Nanobody mutations against a bacterial FkbM family methyltransferase

The surface this nanobody covers on its target, a bacterial FkbM family methyltransferase, is mostly helical, with a strand along one edge. All structures and binding effects described here are computed, not measured. Numbering runs sequentially along each chain, with no antibody scheme.

Target sequence: MEVTSIDEFLQGKEVTFIKMDIEGAELEALKGAENTIKRYKPKLAICTYHKPMDIVNIPIYLKSIVPEYNIYLRHYSYGPLDTVCYAVYE

Starting nanobody: QVQLVESVGGLVQPGDSLRLSCAASGPDFSRYSMAWFRQVPGKEREFVSHISRGGSPLYADSVEGRFTISRDSAKRTVYLQMNTLAPEDTAAYYCAAILLERVGGRYSDPEYSWGQGTLVTVSS

Predicted complex (target, then binder):
Amino acid sequence: MEVTSIDEFLQGKEVTFIKMDIEGAELEALKGAENTIKRYKPKLAICTYHKPMDIVNIPIYLKSIVPEYNIYLRHYSYGPLDTVCYAVYE
Amino acid sequence: QVQLVESVGGLVQPGDSLRLSCAASGPDFSRYSMAWFRQVPGKEREFVSHISRGGSPLYADSVEGRFTISRDSAKRTVYLQMNTLAPEDTAAYYCAAILLERVGGRYSDPEYSWGQGTLVTVSS
């Protein structure tokens, strides 16, 4: 059983918020949601700590597909917690 | 392909400022976003700042408000202005050029090119 992408699953339905904490699949999942994100520019909260360089790669990708996103990083200091990338369209 | 050379770092006192530069040679500078990372011996390389192709900056929260990244296309150079330096800012600083291209209708993984690193020491 296979779900290939958010774009295929949603088929153009509106989304206002996406949160991802999926154990290193975040960047690939974002790529599979590219059309949904471009169209609806949902608020995003994406974990960036599961893979080396996601803290840079995820913001770079998001800015490339929606240049209007305001992006910021938030580090949470709850034990081994890491950084979340937030993207907000104004 | 792109080659990066950081300026000489330095030894400074707490509260001082220091400006690093990173000169790029090779293919078209405008294709790259640019970043600064730093590394303390025995620790993993830590993100410091990024500047997009269009000049939009992004900062790690540990340096936001104190550090400023900028780029100069004519000089093919990225800068890191470091103000209010503290001993915890002591590290080897690395410049990176990051290429993100669209292939077959989708973005590939970013490709990184790294400088040799330059040491910044903030004495206690």
């Amino acid at each position: 059983m296979e779900v290939t992408s958010i774009d295929e699953f949603l088929q153009g339905k509106e989304v206002t918020f996406i949160k991802m904490d999926i154990e290193g699949a975040e960047l690939e999942a974002l790529k599979g949601a590219e059309n949904t994100i471009k169209r609806y520019k949902p608020k995003l909260a994406i974990c960036t700590y599961h893979k080396p360089m996601d803290i840079v790669n995820i913001p770079i990708y998001l800015k490339s597909i929606v240049p209007e996103y305001n992006i910021y990083l938030r580090h949470y200091s709850y034990g081994p917690l890491d950084t979340v990338c937030y993207a907000v369209y104004e | 392909q792109v080659q990066l050379v950081e300026s000489v770092g330095g030894l400074v006192q707490p509260g001082d400022s220091l400006r690093l530069s990173c000169a790029a040679s090779g293919p078209d500078f405008s294709r790259y976003s640019m970043a600064w990372f730093r590394q303390v011996p025995g620790k993993e390389r830590e993100f410091v700042s990024h500047i997009s192709r269009g000049g939009s900056p992004l900062y790690a929260d540990s340096v936001e408000g104190r550090f400023t990244i900028s780029r100069d296309s004519a000089k093919r150079t990225v800068y890191l202005q470091m103000n209010t330096l503290a001993p915890e800012d002591t590290a080897a600083y690395y410049c990176a050029a990051i290429l993100l291209e669209r292939v077959g209708g989708r973005y590939s993984d970013p490709e990184y090119s790294w400088g040799q690193g330059t040491l910044v020491t903030v004495s206690s």

At the start, the binder's framework residues Phe37 and Phe47 cover target Met53, Ile55, Val56 and Leu73. CDR2 reaches target Pro59, Ile60 and the strand, while CDR3 spans the helices and meets the charged Glu28, Lys31, Glu34 and Lys38. Every mutation is made in the binder and compared with the current lead, initially this design.

The first trial is p.Leu100Val + p.Pro110Ser, and the variant is predicted to bind far less favorably than the current lead. In CDR3, Leu100 rests on target Ile60 and Pro110 on target Asn57, but the variant has no reliable pose. Shortening the leucine or freeing the proline's backbone could each be responsible.

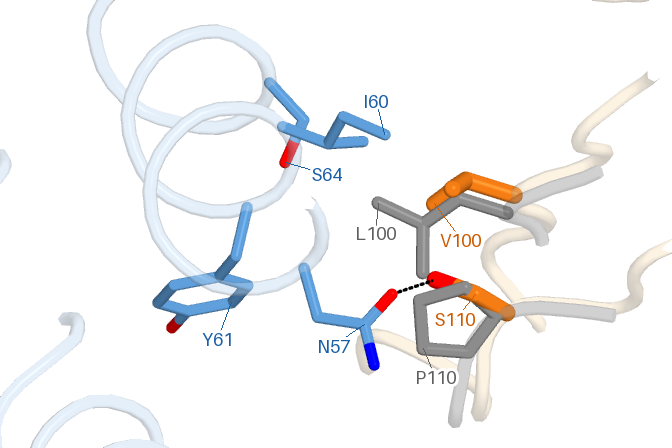
p.Leu100Val + p.Pro110Ser beside target Asn57, Ile60, Tyr61 and Ser64, with old side chains gray, new ones orange and target residues blue. The close-ups each come from a single predicted structure, whose polar contacts are dashed; the text counts only contacts that most of the models share.

For p.Asp109Trp, the prediction is that binding falls sharply. The CDR3 aspartate forms a salt bridge with target Lys31, despite lying near the like-charged Glu28. Tryptophan removes the charge and adds bulk, either of which may explain why the model cannot place this binder confidently.

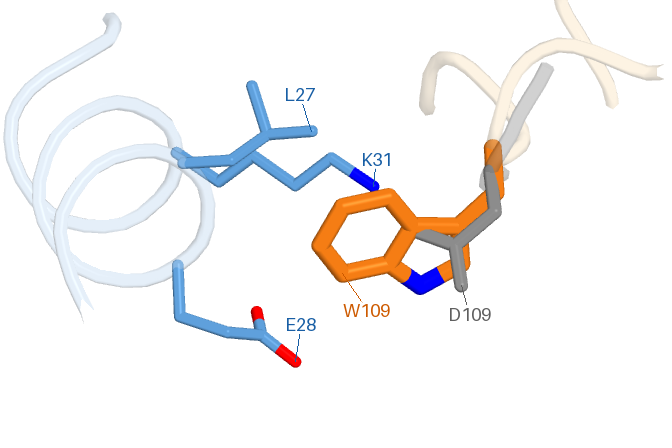
p.Asp109Trp beside target Leu27, Glu28 and Lys31.

Carrying p.Ser108Phe + p.Tyr112Phe, the binder forms a much weaker modelled interaction. Ser108 only grazes target Lys31, whereas Tyr112, later in CDR3, lies on target Met53 and hydrogen-bonds to Asn57. No dependable pose emerges. The missing tyrosine hydroxyl is a plausible cause, although the new ring at 108 cannot be excluded.

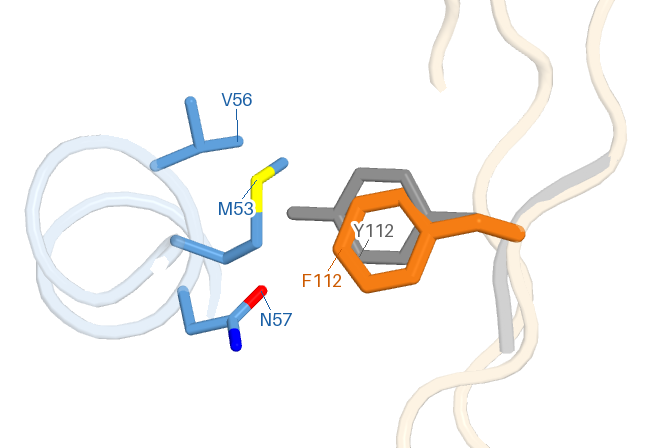
p.Tyr112Phe, laid onto the earlier design's pose, with target Met53, Val56 and Asn57.

In simulations of the complex, p.Tyr59Trp + p.Asp109Ala is predicted to bind less favorably than the current lead. Binder position 59, in CDR2, just brushes target Leu73 with either ring. Ala109 gives up the salt bridge to target Lys31 and finds no lasting contact, making it the likelier cause.

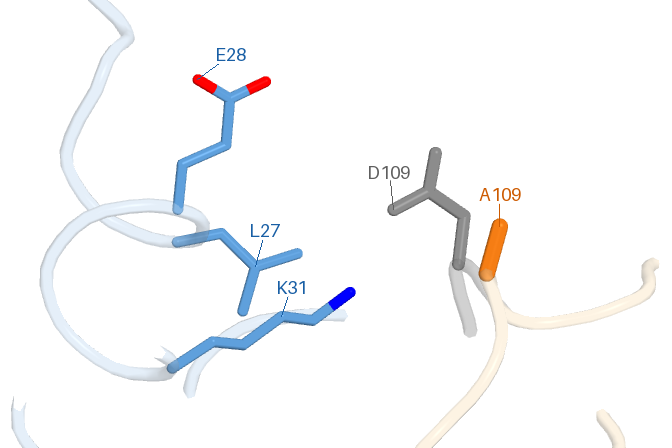
p.Asp109Ala beside target Leu27, Glu28 and Lys31.

The computed call for p.Tyr107Thr + p.Asp109Tyr is that binding goes down. Thr107 keeps the backbone hydrogen bond to target Lys31 and touches Tyr61, but loses the tyrosine's reach to Ser64 and Ile65. Tyr109 trades the salt bridge for packing on target Leu27 and a hydrogen bond to Glu28. Binder Pro110 also replaces Ile98 against target Ile60. The gains apparently do not cover the losses.

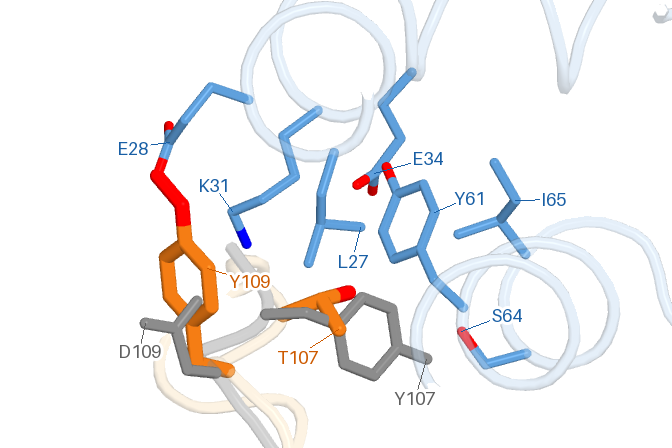
p.Tyr107Thr + p.Asp109Tyr with target Leu27, Glu28, Lys31, Glu34, Tyr61, Ser64 and Ile65.

With p.Pro110Val + p.Tyr112Phe, the predicted interaction is far weaker, and the pose is uncertain. Both original residues meet target Asn57, the proline by packing and the tyrosine by hydrogen bonding. Each position has now changed in two poorly placed variants, but never alone.

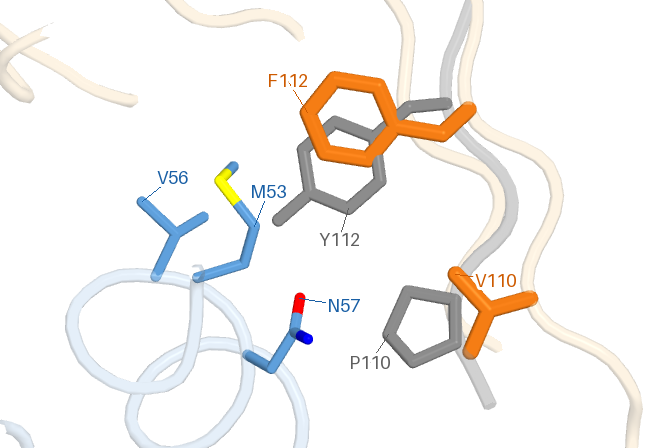
p.Pro110Val + p.Tyr112Phe, laid onto the earlier design's pose, with target Met53, Val56 and Asn57.

The p.His50Val + p.Ser108Leu variant is predicted to bind more favorably than the current lead. In CDR2, His50 leans on target Ile60, whereas Val50 settles on Val56. Binder Ser33 now meets Ile60, and Tyr107 gains a hydrogen bond to target Ser64. Leu108 skims target Lys31 just as serine does. A small hydrophobic residue at 50 plausibly suits this aliphatic patch, though neither mutation is isolated. Both pass into the current lead.

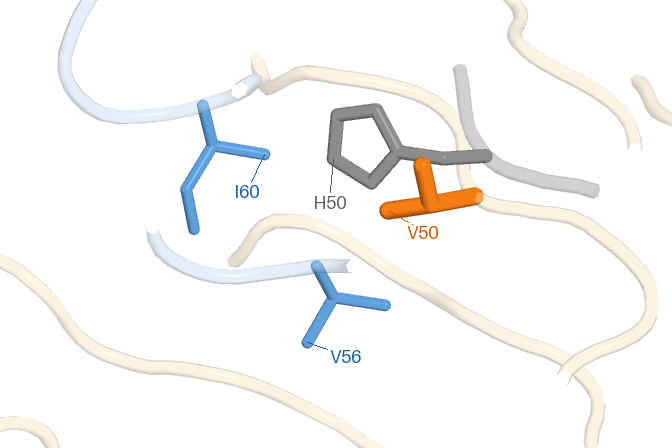
p.His50Val beside target Val56 and Ile60.

For p.Ile98Val + p.Tyr112Ile, predicted binding drops steeply. In CDR3, Ile98 spans target Val56 and Ile60, but valine reaches only Ile60. Ile112 keeps target Met53 while losing both packing and hydrogen bonding to Asn57. Binder Val50 also shifts from Val56 to Ile60, and Tyr107 gains a backbone hydrogen bond to target Lys31. Uncovering Val56 and Asn57 probably accounts for the cost.

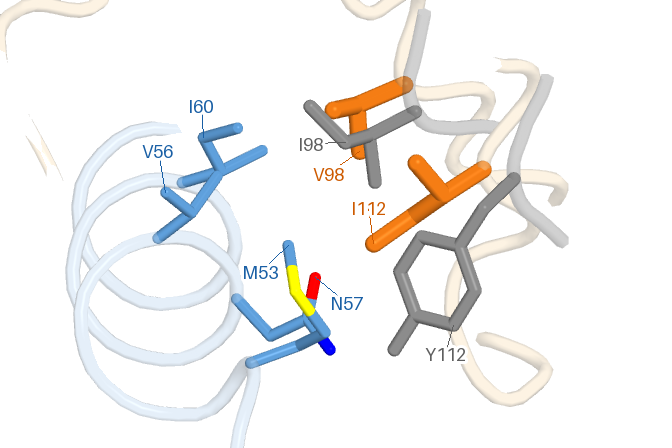
p.Ile98Val + p.Tyr112Ile with target Met53, Val56, Asn57 and Ile60.

Carrying p.Tyr107Lys + p.Leu108Tyr, the binder makes a weaker computed interaction. Lys107 retains only target Lys31, a like charge, and abandons Tyr61, Ile65 and the hydrogen bond to Ser64. Tyr108 picks up target Tyr61 and a backbone hydrogen bond to Lys31, and binder Arg102 no longer sits near target Lys38. As with threonine, the result suggests that the ring at 107 is hard to replace.

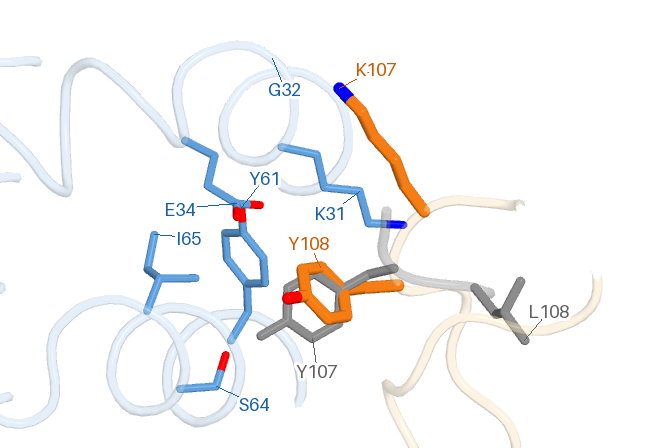
p.Tyr107Lys + p.Leu108Tyr with target Lys31, Gly32, Glu34, Tyr61, Ser64 and Ile65.

In simulations of the complex, p.Ser52Thr + p.Leu100Phe is predicted to bind more favorably than the current lead. Leu100 touches target Ile60 and Tyr61, and phenylalanine extends this to Leu27, Lys31 and Asn57, bridging the helices. In CDR2, Thr52 lightly meets target Lys63, where serine has no steady partner. Binder Tyr107 loses target Ile65. The ring is the more visible change, but the credit is shared, and both mutations are kept.

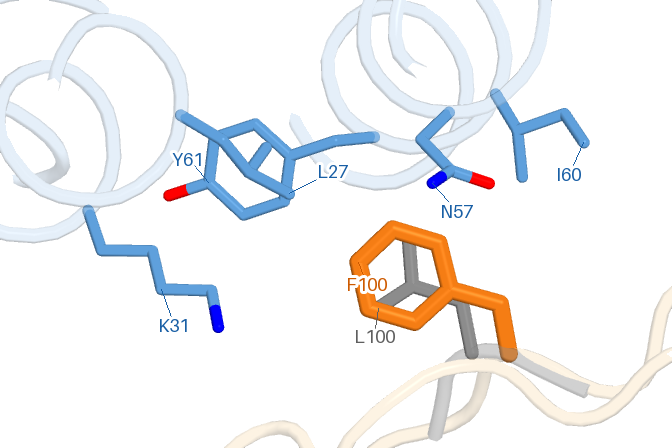
p.Leu100Phe with target Leu27, Lys31, Asn57, Ile60 and Tyr61.

The prediction for p.Thr52Ser + p.Phe100Tyr is a large fall in binding. Ser52 lets go of target Lys63, and Tyr100 holds only Ile60 and Tyr61. Binder Ser33 loses Ile60, while Tyr107 regains target Ile65. The added hydroxyl may keep the ring from seating near target Leu27, although the reversion at 52 could contribute.

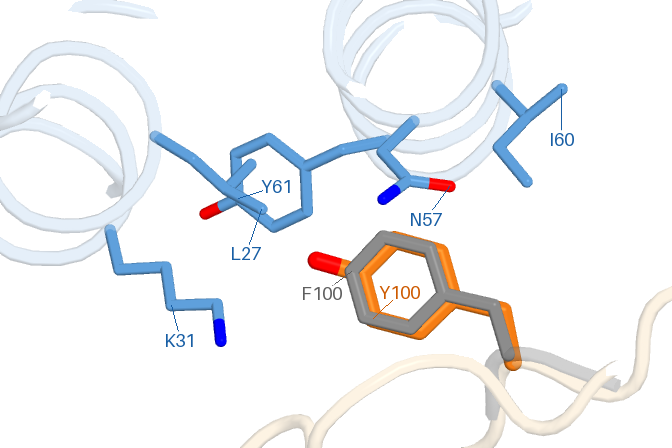
p.Phe100Tyr with target Leu27, Lys31, Asn57, Ile60 and Tyr61.

With p.Phe100Trp alone, the modelled interaction is weaker. Tryptophan keeps the phenylalanine's partners except target Lys31, and binder Pro110 comes off target Asn57. The larger ring seems to fit only by disturbing its neighbors.

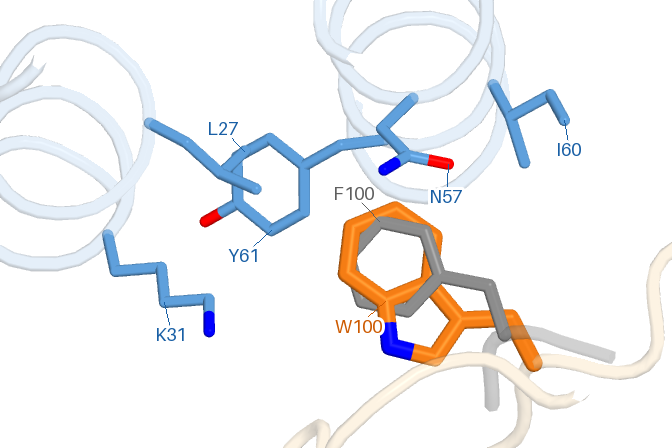
p.Phe100Trp with target Leu27, Lys31, Asn57, Ile60 and Tyr61.

The p.Ile98Tyr + p.Phe100Leu variant is expected to bind far less favorably than the current lead. Tyr98 adds target Val56 and a hydrogen-bonded Asn57 to the isoleucine's contact with Ile60. Yet Leu100 merely brushes target Ile60, Tyr61 and Ser64, and binder Ser33 loses Ile60. Since leucine packs properly in earlier leads, the bulky tyrosine may be displacing it.

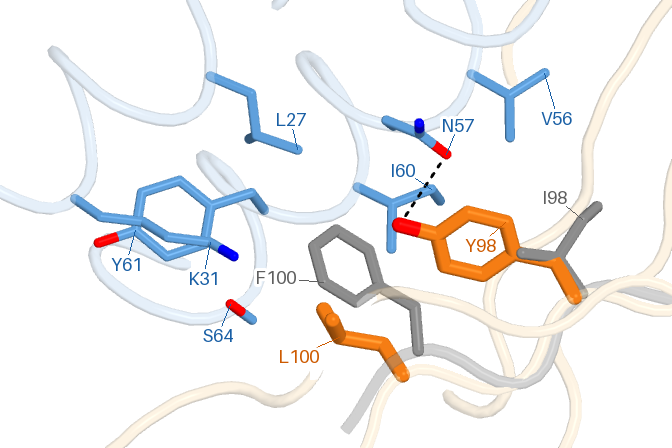
p.Ile98Tyr + p.Phe100Leu with target Leu27, Lys31, Val56, Asn57, Ile60, Tyr61 and Ser64.

For p.Ile98Tyr + p.Tyr112Trp, computed binding is sharply down, with no trustworthy pose. The mutations enlarge the residue over target Ile60 and the one over Met53 and Asn57, also removing the hydroxyl at 112. Crowding is a reasonable guess, but there are no contacts to confirm it.

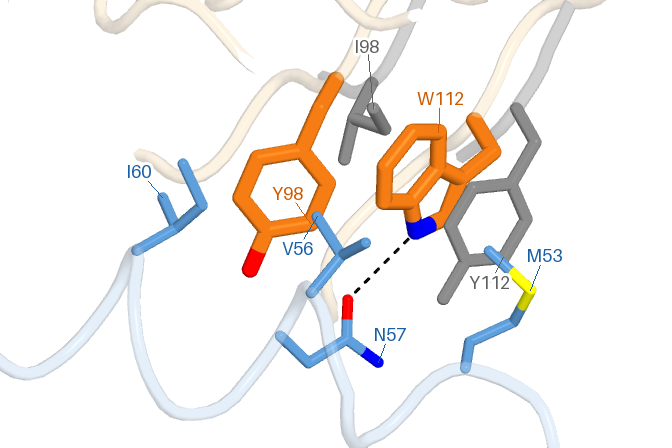
p.Ile98Tyr + p.Tyr112Trp with target Met53, Val56, Asn57 and Ile60.

Carrying p.Val50Tyr + p.Leu58Val, the binder forms a far weaker predicted interaction. Tyr50 keeps target Val56 and adds Pro59 and Ile60, while the shortened CDR2 residue Val58 loses Pro59 but holds Ile71 and Leu73. The contacts do not explain so large a drop, though a ring at 50 may be too bulky.

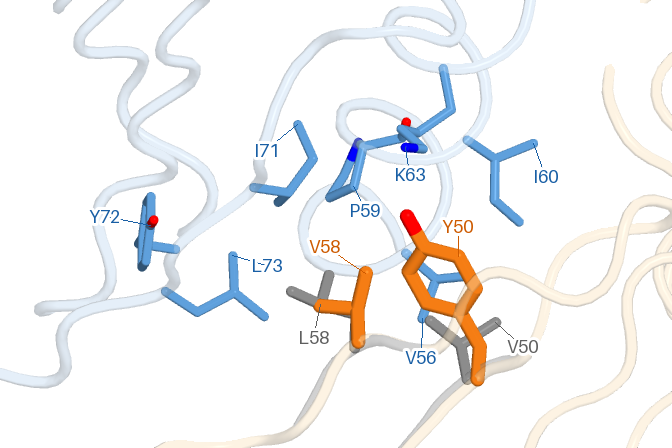
p.Val50Tyr + p.Leu58Val with target Val56, Pro59, Ile60, Lys63, Ile71, Tyr72 and Leu73.

In simulations of the complex, p.Tyr59Ile + p.Phe100Ser is predicted to bind about as favorably as the current lead, which stays in place. Ile59 grazes target Leu73 as tyrosine does, and Ser100 keeps only a faint touch on target Ile60. Binder Tyr107 loses its hydrogen bond to target Ser64 but packs on Lys31. Binder Asp109 regains its salt bridge to Lys31, and Asp61 packs on target His75. These adjustments may compensate, so the ring at 100 does not appear indispensable.

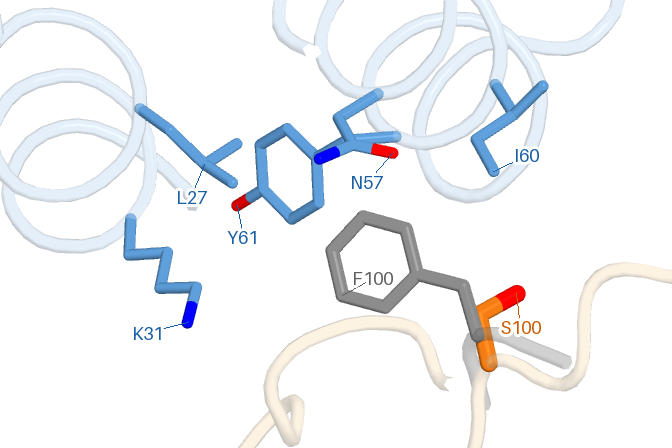
p.Phe100Ser with target Leu27, Lys31, Asn57, Ile60 and Tyr61.

The computed call for p.Ser33Gly is that binding goes up. This CDR1 position nearly withdraws from target Ile60, and binder Val50 gains that contact. Binder Tyr59 forms a backbone hydrogen bond to target His75, while Asp61 packs on His75 but loses its hydrogen bond to that residue's backbone. Binder Tyr107 loses its bond to target Ser64. Removing a polar side chain may let the hydrophobic surfaces settle together, and the mutation is kept.

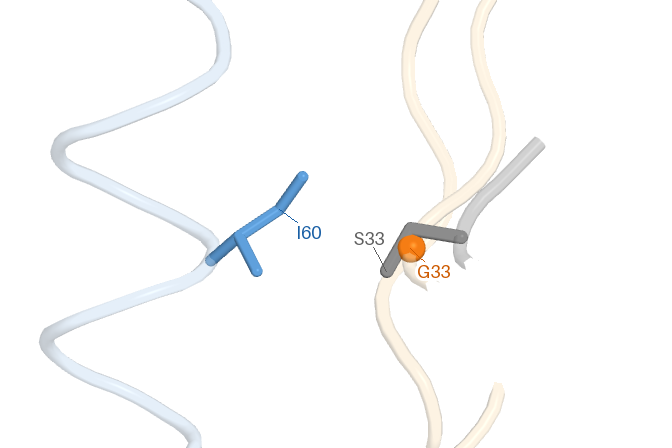
p.Ser33Gly beside target Ile60.

The best design is therefore p.Ser33Gly + p.His50Val + p.Ser52Thr + p.Leu100Phe + p.Ser108Leu. It is predicted to bind far better than the start, with a confidently modelled interface.

Final nanobody: QVQLVESVGGLVQPGDSLRLSCAASGPDFSRYGMAWFRQVPGKEREFVSVITRGGSPLYADSVEGRFTISRDSAKRTVYLQMNTLAPEDTAAYYCAAILFERVGGRYLDPEYSWGQGTLVTVSS

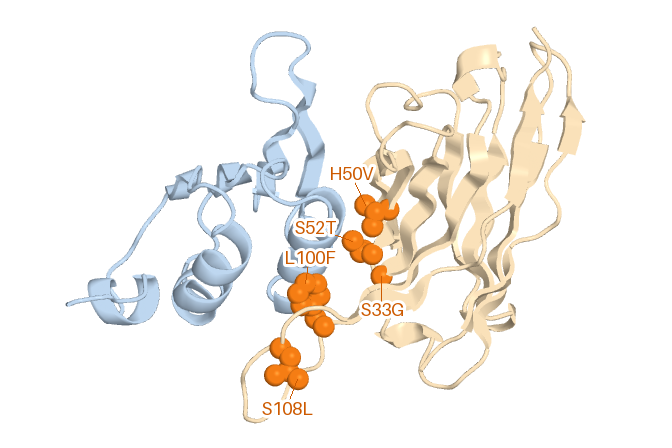
The final complex, with the target pale blue, the binder pale orange and side chains that differ from the start as orange spheres.

The predictions favor a closely fitted hydrophobic cover over target Val56 and Ile60: valine at binder position 50, isoleucine at 98 and glycine at 33, the only gain shown by a lone mutation. Binder Phe37, Phe47 and Leu58 extend that cover from target Met53 to the strand. At 100, phenylalanine bridges target Leu27 and Tyr61 and is favored over larger rings, although serine holds level in one pairing. Thr52 and Leu108 accompany gains without being shown to cause them.

Around this core, the predictions favor keeping binder Tyr112 and Pro110 against target Asn57, Tyr107 against target Tyr61 and Ile65, and Asp109 opposite target Lys31. Binder Arg102 pairs with target Glu34 but is untested. The predictions disfavor removing the hydroxyl at 112 or the charge at 109, and placing tyrosine at 50 or 98, though most of that evidence comes from paired mutations. On this surface, extra contacts from a larger side chain do not reliably mean better predicted binding.